Biochemist: How does a small protein grip a surface that mixes greasy helical side chains, charged groups and a strand's exposed backbone? That is the problem at this site on the large terminal subunit of a phenylpropionate dioxygenase-like ring-hydroxylating dioxygenase from Paenibacillus.

The target sequence is: MSVMENKLVFQHEDFSRIPKDAYVRQDIYDLEMKKIFQGKTWHLVGHVSEIPNVGDYRTSHIGNVPIIITRDKTEQVHVMVNSCAHRSAEVVRSNCGNTKQFQCLYHKWTYDLSGSLIGCPYKEDVPDGVNEEEMSLRKLKVEVFNNLIFATFEKNMMPLEEYLGDVVDAISGGLEDSKLVPIGSHKVVFNCNWKLYSENIYDGYHTGMLHAAFRILRMFAAGGEYTGSEHGSGYFSYKTLPIEENNILNDMSVFNKNKELSYIMNIYPNTVVSTQLETIALRYVRPVDISTTEVQFHYFARESDSNEMRDLRIKQASNVFGPEGIITLEDAAALESVQKSIETEGQTIILKPTKEGKPPIYAEVGIRGFWKKWRELMEI

The starting minibinder is: KMTKEEYREMVTKFHNAVVDQLKKKLKKYEDAGDYEMAEETEDVIDILEDNFPKNSPKSEFEWF

The predicted pose of the binder on its target:
Amino acid sequence: MSVMENKLVFQHEDFSRIPKDAYVRQDIYDLEMKKIFQGKTWHLVGHVSEIPNVGDYRTSHIGNVPIIITRDKTEQVHVMVNSCAHRSAEVVRSNCGNTKQFQCLYHKWTYDLSGSLIGCPYKEDVPDGVNEEEMSLRKLKVEVFNNLIFATFEKNMMPLEEYLGDVVDAISGGLEDSKLVPIGSHKVVFNCNWKLYSENIYDGYHTGMLHAAFRILRMFAAGGEYTGSEHGSGYFSYKTLPIEENNILNDMSVFNKNKELSYIMNIYPNTVVSTQLETIALRYVRPVDISTTEVQFHYFARESDSNEMRDLRIKQASNVFGPEGIITLEDAAALESVQKSIETEGQTIILKPTKEGKPPIYAEVGIRGFWKKWRELMEI
Amino acid sequence: KMTKEEYREMVTKFHNAVVDQLKKKLKKYEDAGDYEMAEETEDVIDILEDNFPKNSPKSEFEWF
């Protein structure tokens, strides 16, 4: 299963054009669920502070695959598919909790926090030749970096640090050595293909154009340079300034760190670590279906934060990036407008990188890197 | 822990403050004859007002 009857054709090998069919064909979307999300990719799935105690768990997704993230009695982090080995019921139906074991509601097959089977009614009736791995939840390979939890379906996956490339240093700089604590989360649904959202977070070009509210209010200044890795990940920054004095708008003021730069650190294909304004966030772009994307933000404070700093992080997160946030409203308008018209025939145009030297915010180098890795994984 | 009502009040106040400030900028551009900036400012005001709060009760959030 790999050859498509109507092959997707890239007319230009420099990724200056993307065929619109890449966003709208169901067979391409279905192949992405296998070759991208279950392929040779590392996926950010959480932070260790979200499962701080023995027995803690959370549920999430990688692509369309539901997963469970756990901390077991030996303090080891595990990631496994949330699908019973018997007949595929979800074994965990809560978003998070604390437990010693997972019992499937359907037939009471019971698993420990590593996903290994520890209870099975009438186990003697399991057919000969079914081994213990087949009776266990499917386990993912896990690496922890800077307290971030990464998982992959690929047993022979390259080391995480090789996959991330230059993003490693950006993450270390942004999160620093401080201990993080979760402070909240929100979820936003966009009526668009997941790649349209991912392109948005890989792009500095739209920041100065689409995000007019904060540009006109002089919060956003010069965009930063994009730095890409060999494997599709990358990061960029942009300068932020205090908004004009306004008691309510002061939520956007930098506090404690006197921070001038905001960073977006993209982990190919669809997860983000960000330090934008005073927010510290993990962002998960979930492909719900070909035209629906769910974006989950998880926010953190530093354990040493004052109550005032924590409140600032919450206000910035809510007012800028939440479902009613200013940036979110502008992004949704653009992305959903694209989705309404992308089913037309043709191709898009992606701006070329400038010559050596850092391009201003107008270069689309990150988007070209996204599609280069996409074609490599999809073998198209 | 933030309630749904407290969250809604916070985001509504901020949204309205942003829109109010943009309207002041719009008038300033109009008075100066900067019609390109005036059109852009009016467009973003329309985006913000038209979409807030189009999914109002469906926000999923948790603040500790």

Structural biologist: The binder offers two helices and a short strand. All structures and binding outcomes here are computed predictions, with no assay behind them.

Biochemist: Take binder mutations F14L, V18R and E60Q together. F14 sits among the target's F214, L249, M252, N319 and I326, V18 touches I326, and E60 forms a salt bridge with target K187.

Structural biologist: This variant is predicted to diminish binding greatly. Leucine keeps only N319, arginine hydrogen-bonds to N319 and the backbone of E324, and the salt bridge disappears. Lost hydrophobic contact may contribute, but the mutations cannot be separated.

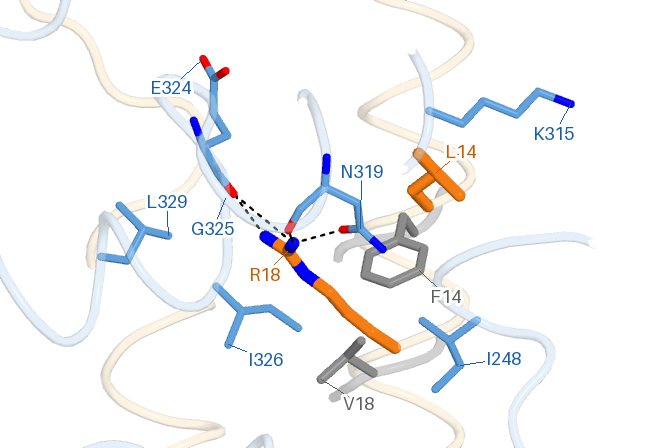
F14L and V18R near target I248, N319, E324 and I326, with old side chains gray, new ones orange and target residues blue. Only one of the repeated predictions is pictured each time, with dashes for its possible hydrogen bonds; the text follows the consensus of the predictions, so the two can differ.

Biochemist: What about N51Q, in the second helix? The asparagine just grazes target L329 and A333.

Structural biologist: Predicted binding is essentially unchanged. The longer glutamine rests against both, without evident benefit, so the baseline stays.

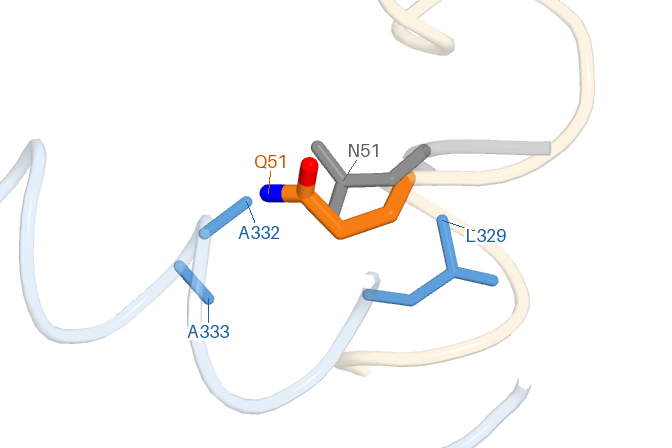
N51Q beside target L329, A332 and A333.

Biochemist: And V11A? That valine, in the first helix, lies against target S318 and E324.

Structural biologist: We expect a much weaker binder. Alanine scarcely reaches the target, and binder Y7 loses its hydrogen bond to E324. Valine's branched side chain probably helps seat this helix.

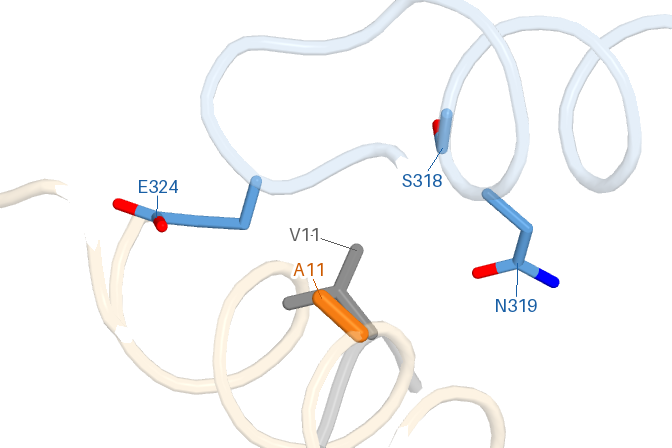
V11A with target S318, N319 and E324.

Biochemist: W63Q changes the strand, where tryptophan covers target I183, G184, Y299, I314 and A317.

Structural biologist: It performs about like the baseline in silico and is not adopted. Glutamine only skims that patch, so the contacts do not explain the tolerance.

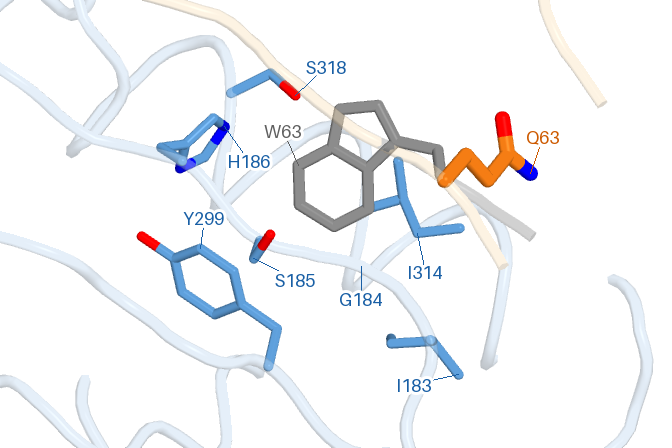
W63Q near target I183, G184, Y299 and I314.

Biochemist: Suppose W63Q comes with F14Y and E60K, altering the ring beside target M252 and the charge facing K187.

Structural biologist: Predicted binding again holds level, and the baseline stands. Tyrosine retains M252, N319 and I326, while lysine loses the salt bridge and backbone pairing with K187. Binder F61 now contacts Y299 and I314, perhaps standing in for the tryptophan.

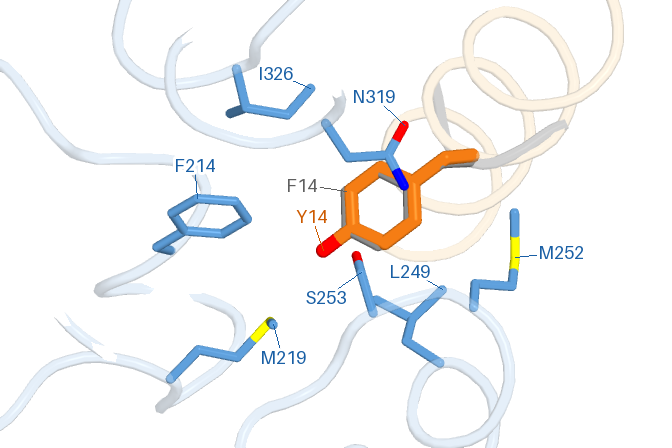
F14Y among target F214, L249, M252, N319 and I326.

Biochemist: I47V shortens a second-helix residue that touches target A333.

Structural biologist: It is expected to bind about as well, and is not kept. Valine meets E330 instead, suggesting some latitude here.

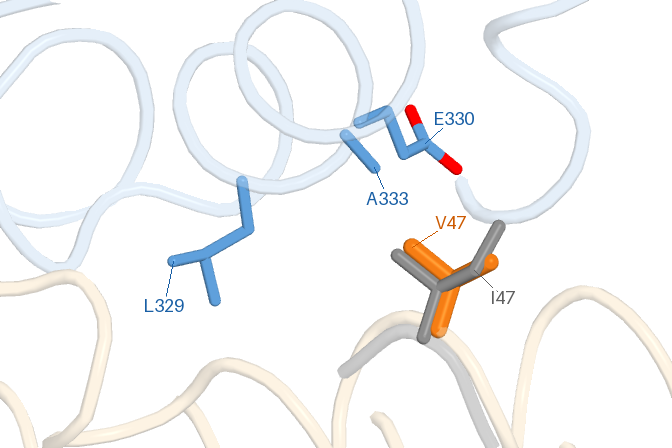
I47V beside target L329, E330 and A333.

Biochemist: What of E62I? The glutamate's backbone pairs with target S185.

Structural biologist: There is no appreciable change in silico, so the baseline remains. Isoleucine makes the same hydrogen bond, which needs only main-chain atoms.

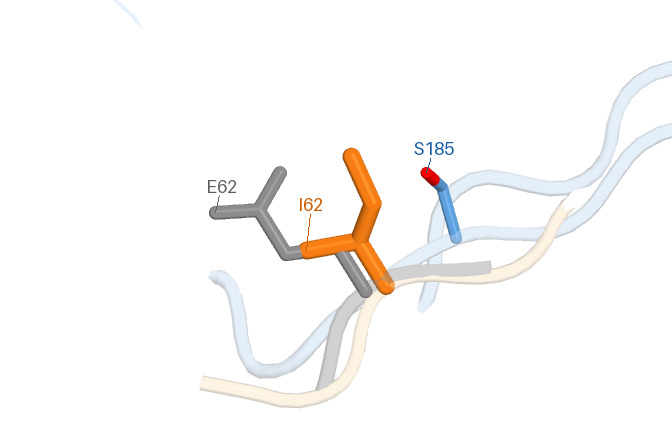
E62I next to target S185.

Biochemist: L22F puts a ring in the first helix, where leucine nestles against target A213, I216 and L217.

Structural biologist: That variant underperforms in silico. Phenylalanine touches A212 and I216 but loses A213 and L217, and binder T41 and V44 also lose contacts. Leucine's shape seems to fit this hydrophobic patch better.

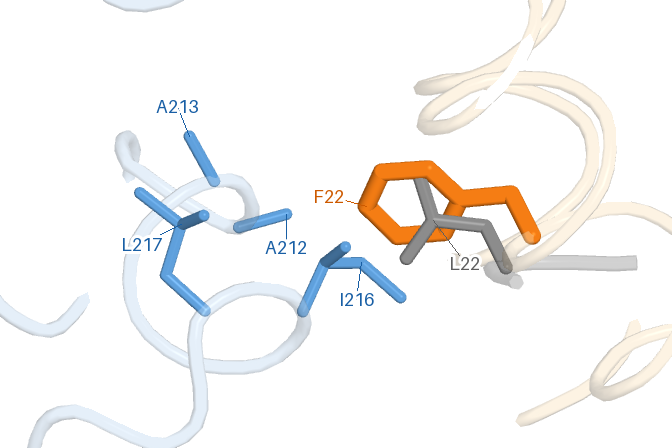
L22F against target A212, A213, I216 and L217.

Biochemist: Consider Y7F, L22K and Y29F together. Y7 hydrogen-bonds to target E324, L22 occupies that patch, and Y29 brushes I216.

Structural biologist: They are predicted to diminish binding severely. No reliable bound arrangement emerges, so new contacts are unknown. Removing a hydroxyl and placing charge against hydrocarbon could both cost something, but neither is isolated.

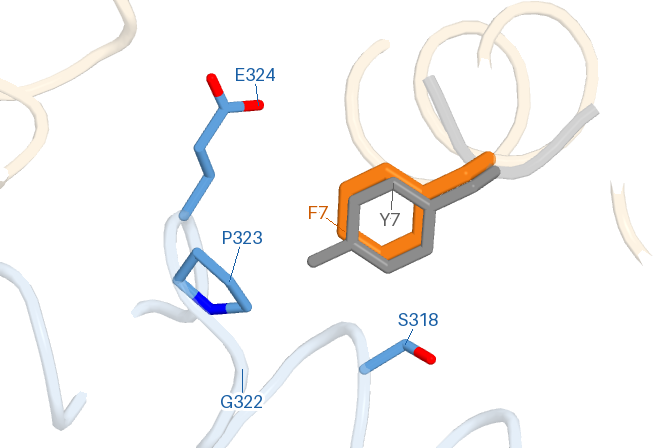
Y7F near target S318, P323 and E324.

Biochemist: How about A17F, Y29E and F61Y? A17 faces target I248 and L249, Y29 is at the fringe by I216, and F61 lies against H186.

Structural biologist: The combination underperforms badly in silico. Both new rings keep their predecessors' partners, and glutamate makes no stable contact. Binder F14, L22 and T41 lose contacts, so a bulky residue 17 might displace the helices, though any of the mutations could be responsible.

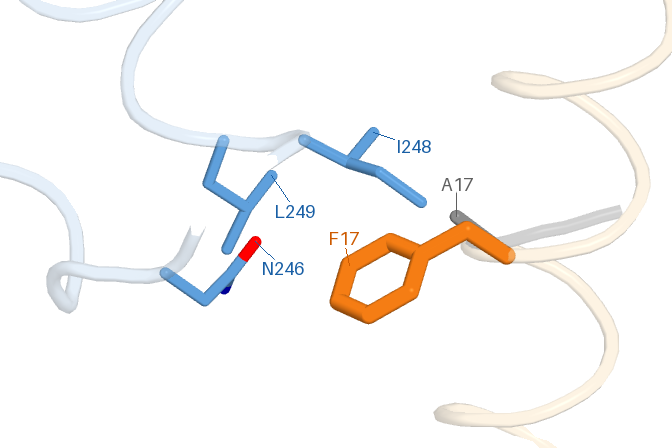
A17F beside target N246, I248 and L249.

Biochemist: Then take H15F, Q21A and V44T. H15 lightly touches target I326 and L329, Q21 meets L217, and V44 contacts A212, A213 and E330.

Structural biologist: This variant is predicted to boost binding and becomes the baseline. Phenylalanine settles against L329, alanine still reaches L217, and threonine keeps A212 and A213 but not E330. A nonpolar ring against leucine is plausibly helpful, but credit belongs to the set.

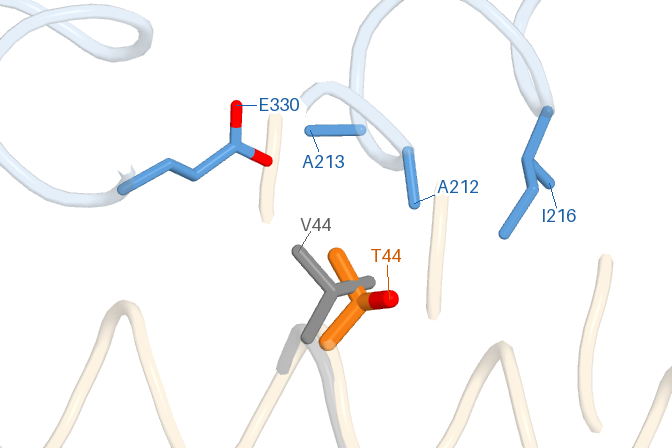
V44T near target A212, A213, I216 and E330.

Biochemist: What does N51Q do on this baseline, where the asparagine rests on target L329?

Structural biologist: Here it outperforms in silico and is carried forward. Glutamine spans L329, A332 and A333, while binder N55 gains a hydrogen bond to the P323 backbone and S56 to E324. Since it was neutral earlier, its value apparently depends on the preceding mutations, perhaps through how this helix sits.

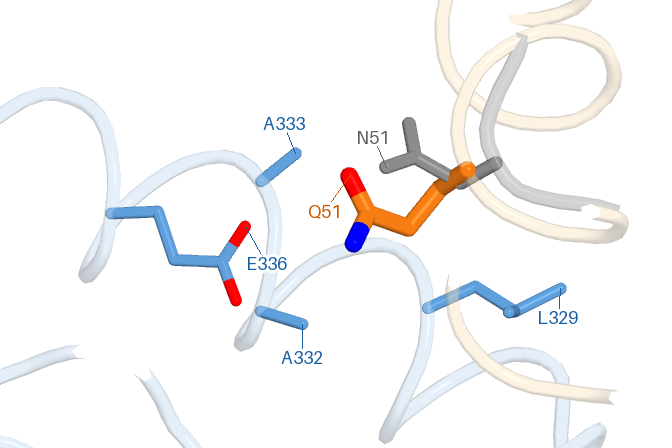
N51Q with target L329, A332, A333 and E336.

Biochemist: And L22Q, placing an amide where leucine meets target A213, I216 and L217?

Structural biologist: It is expected to be a weaker binder. Glutamine retains only I216, and binder A21 loses L217. As with phenylalanine, incomplete coverage of the patch is the likely cost.

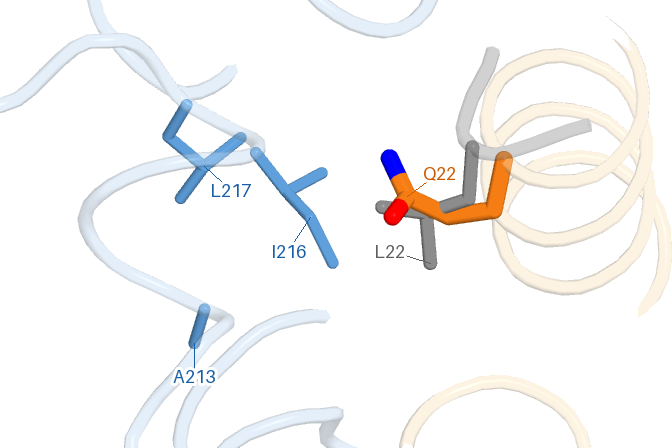
L22Q beside target A213, I216 and L217.

Biochemist: What about W63Q now, with the tryptophan still over target I183, Y299 and I314?

Structural biologist: This time it is predicted to diminish binding. Glutamine again makes only glancing contact, and binder Q51 loses A332 while N55 loses its bond to P323. The ring may help hold this baseline's arrangement, although the starting design tolerated its removal.

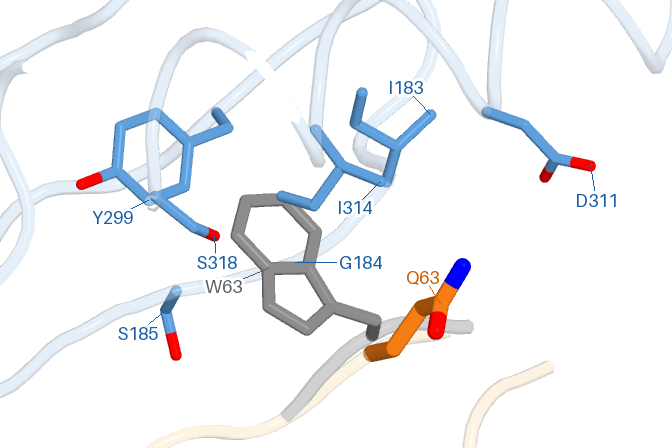
W63Q near target I183, Y299, D311 and I314.

Biochemist: Which design comes out best overall?

Structural biologist: The one carrying H15F, Q21A, V44T and N51Q. Its interface is confidently modelled, and it is expected to be a much stronger binder than the start.

Its sequence is: KMTKEEYREMVTKFFNAVVDALKKKLKKYEDAGDYEMAEETEDTIDILEDQFPKNSPKSEFEWF

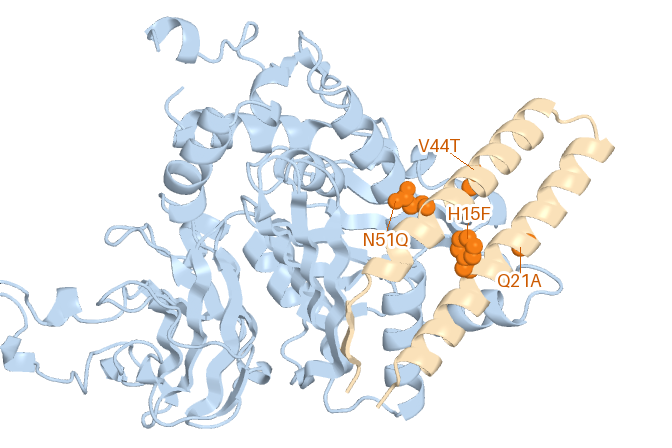
The whole final complex, with the target pale blue, the binder pale orange and side chains that differ from the start as orange spheres.

Biochemist: So what does this target want from a binder?

Structural biologist: The predictions most clearly favor valine at binder position 11, against target S318 and E324, and leucine at 22, against A213, I216 and L217. They favor F15, A21 and T44 as a set, with Q51 alongside them reaching over target L329 to A333, and W63 retained in that setting. Less directly, they support an aromatic at 14, compact residues at 17 and 18, and Y7's hydroxyl facing target E324.

The binder's strand pairs through its backbone with target I183, S185 and K187, and position 62 appears permissive, as does 47 in the second helix. The predictions argue against shrinking residue 11, putting a ring or polar group at 22, or assuming that a mutation neutral on one baseline stays neutral on another.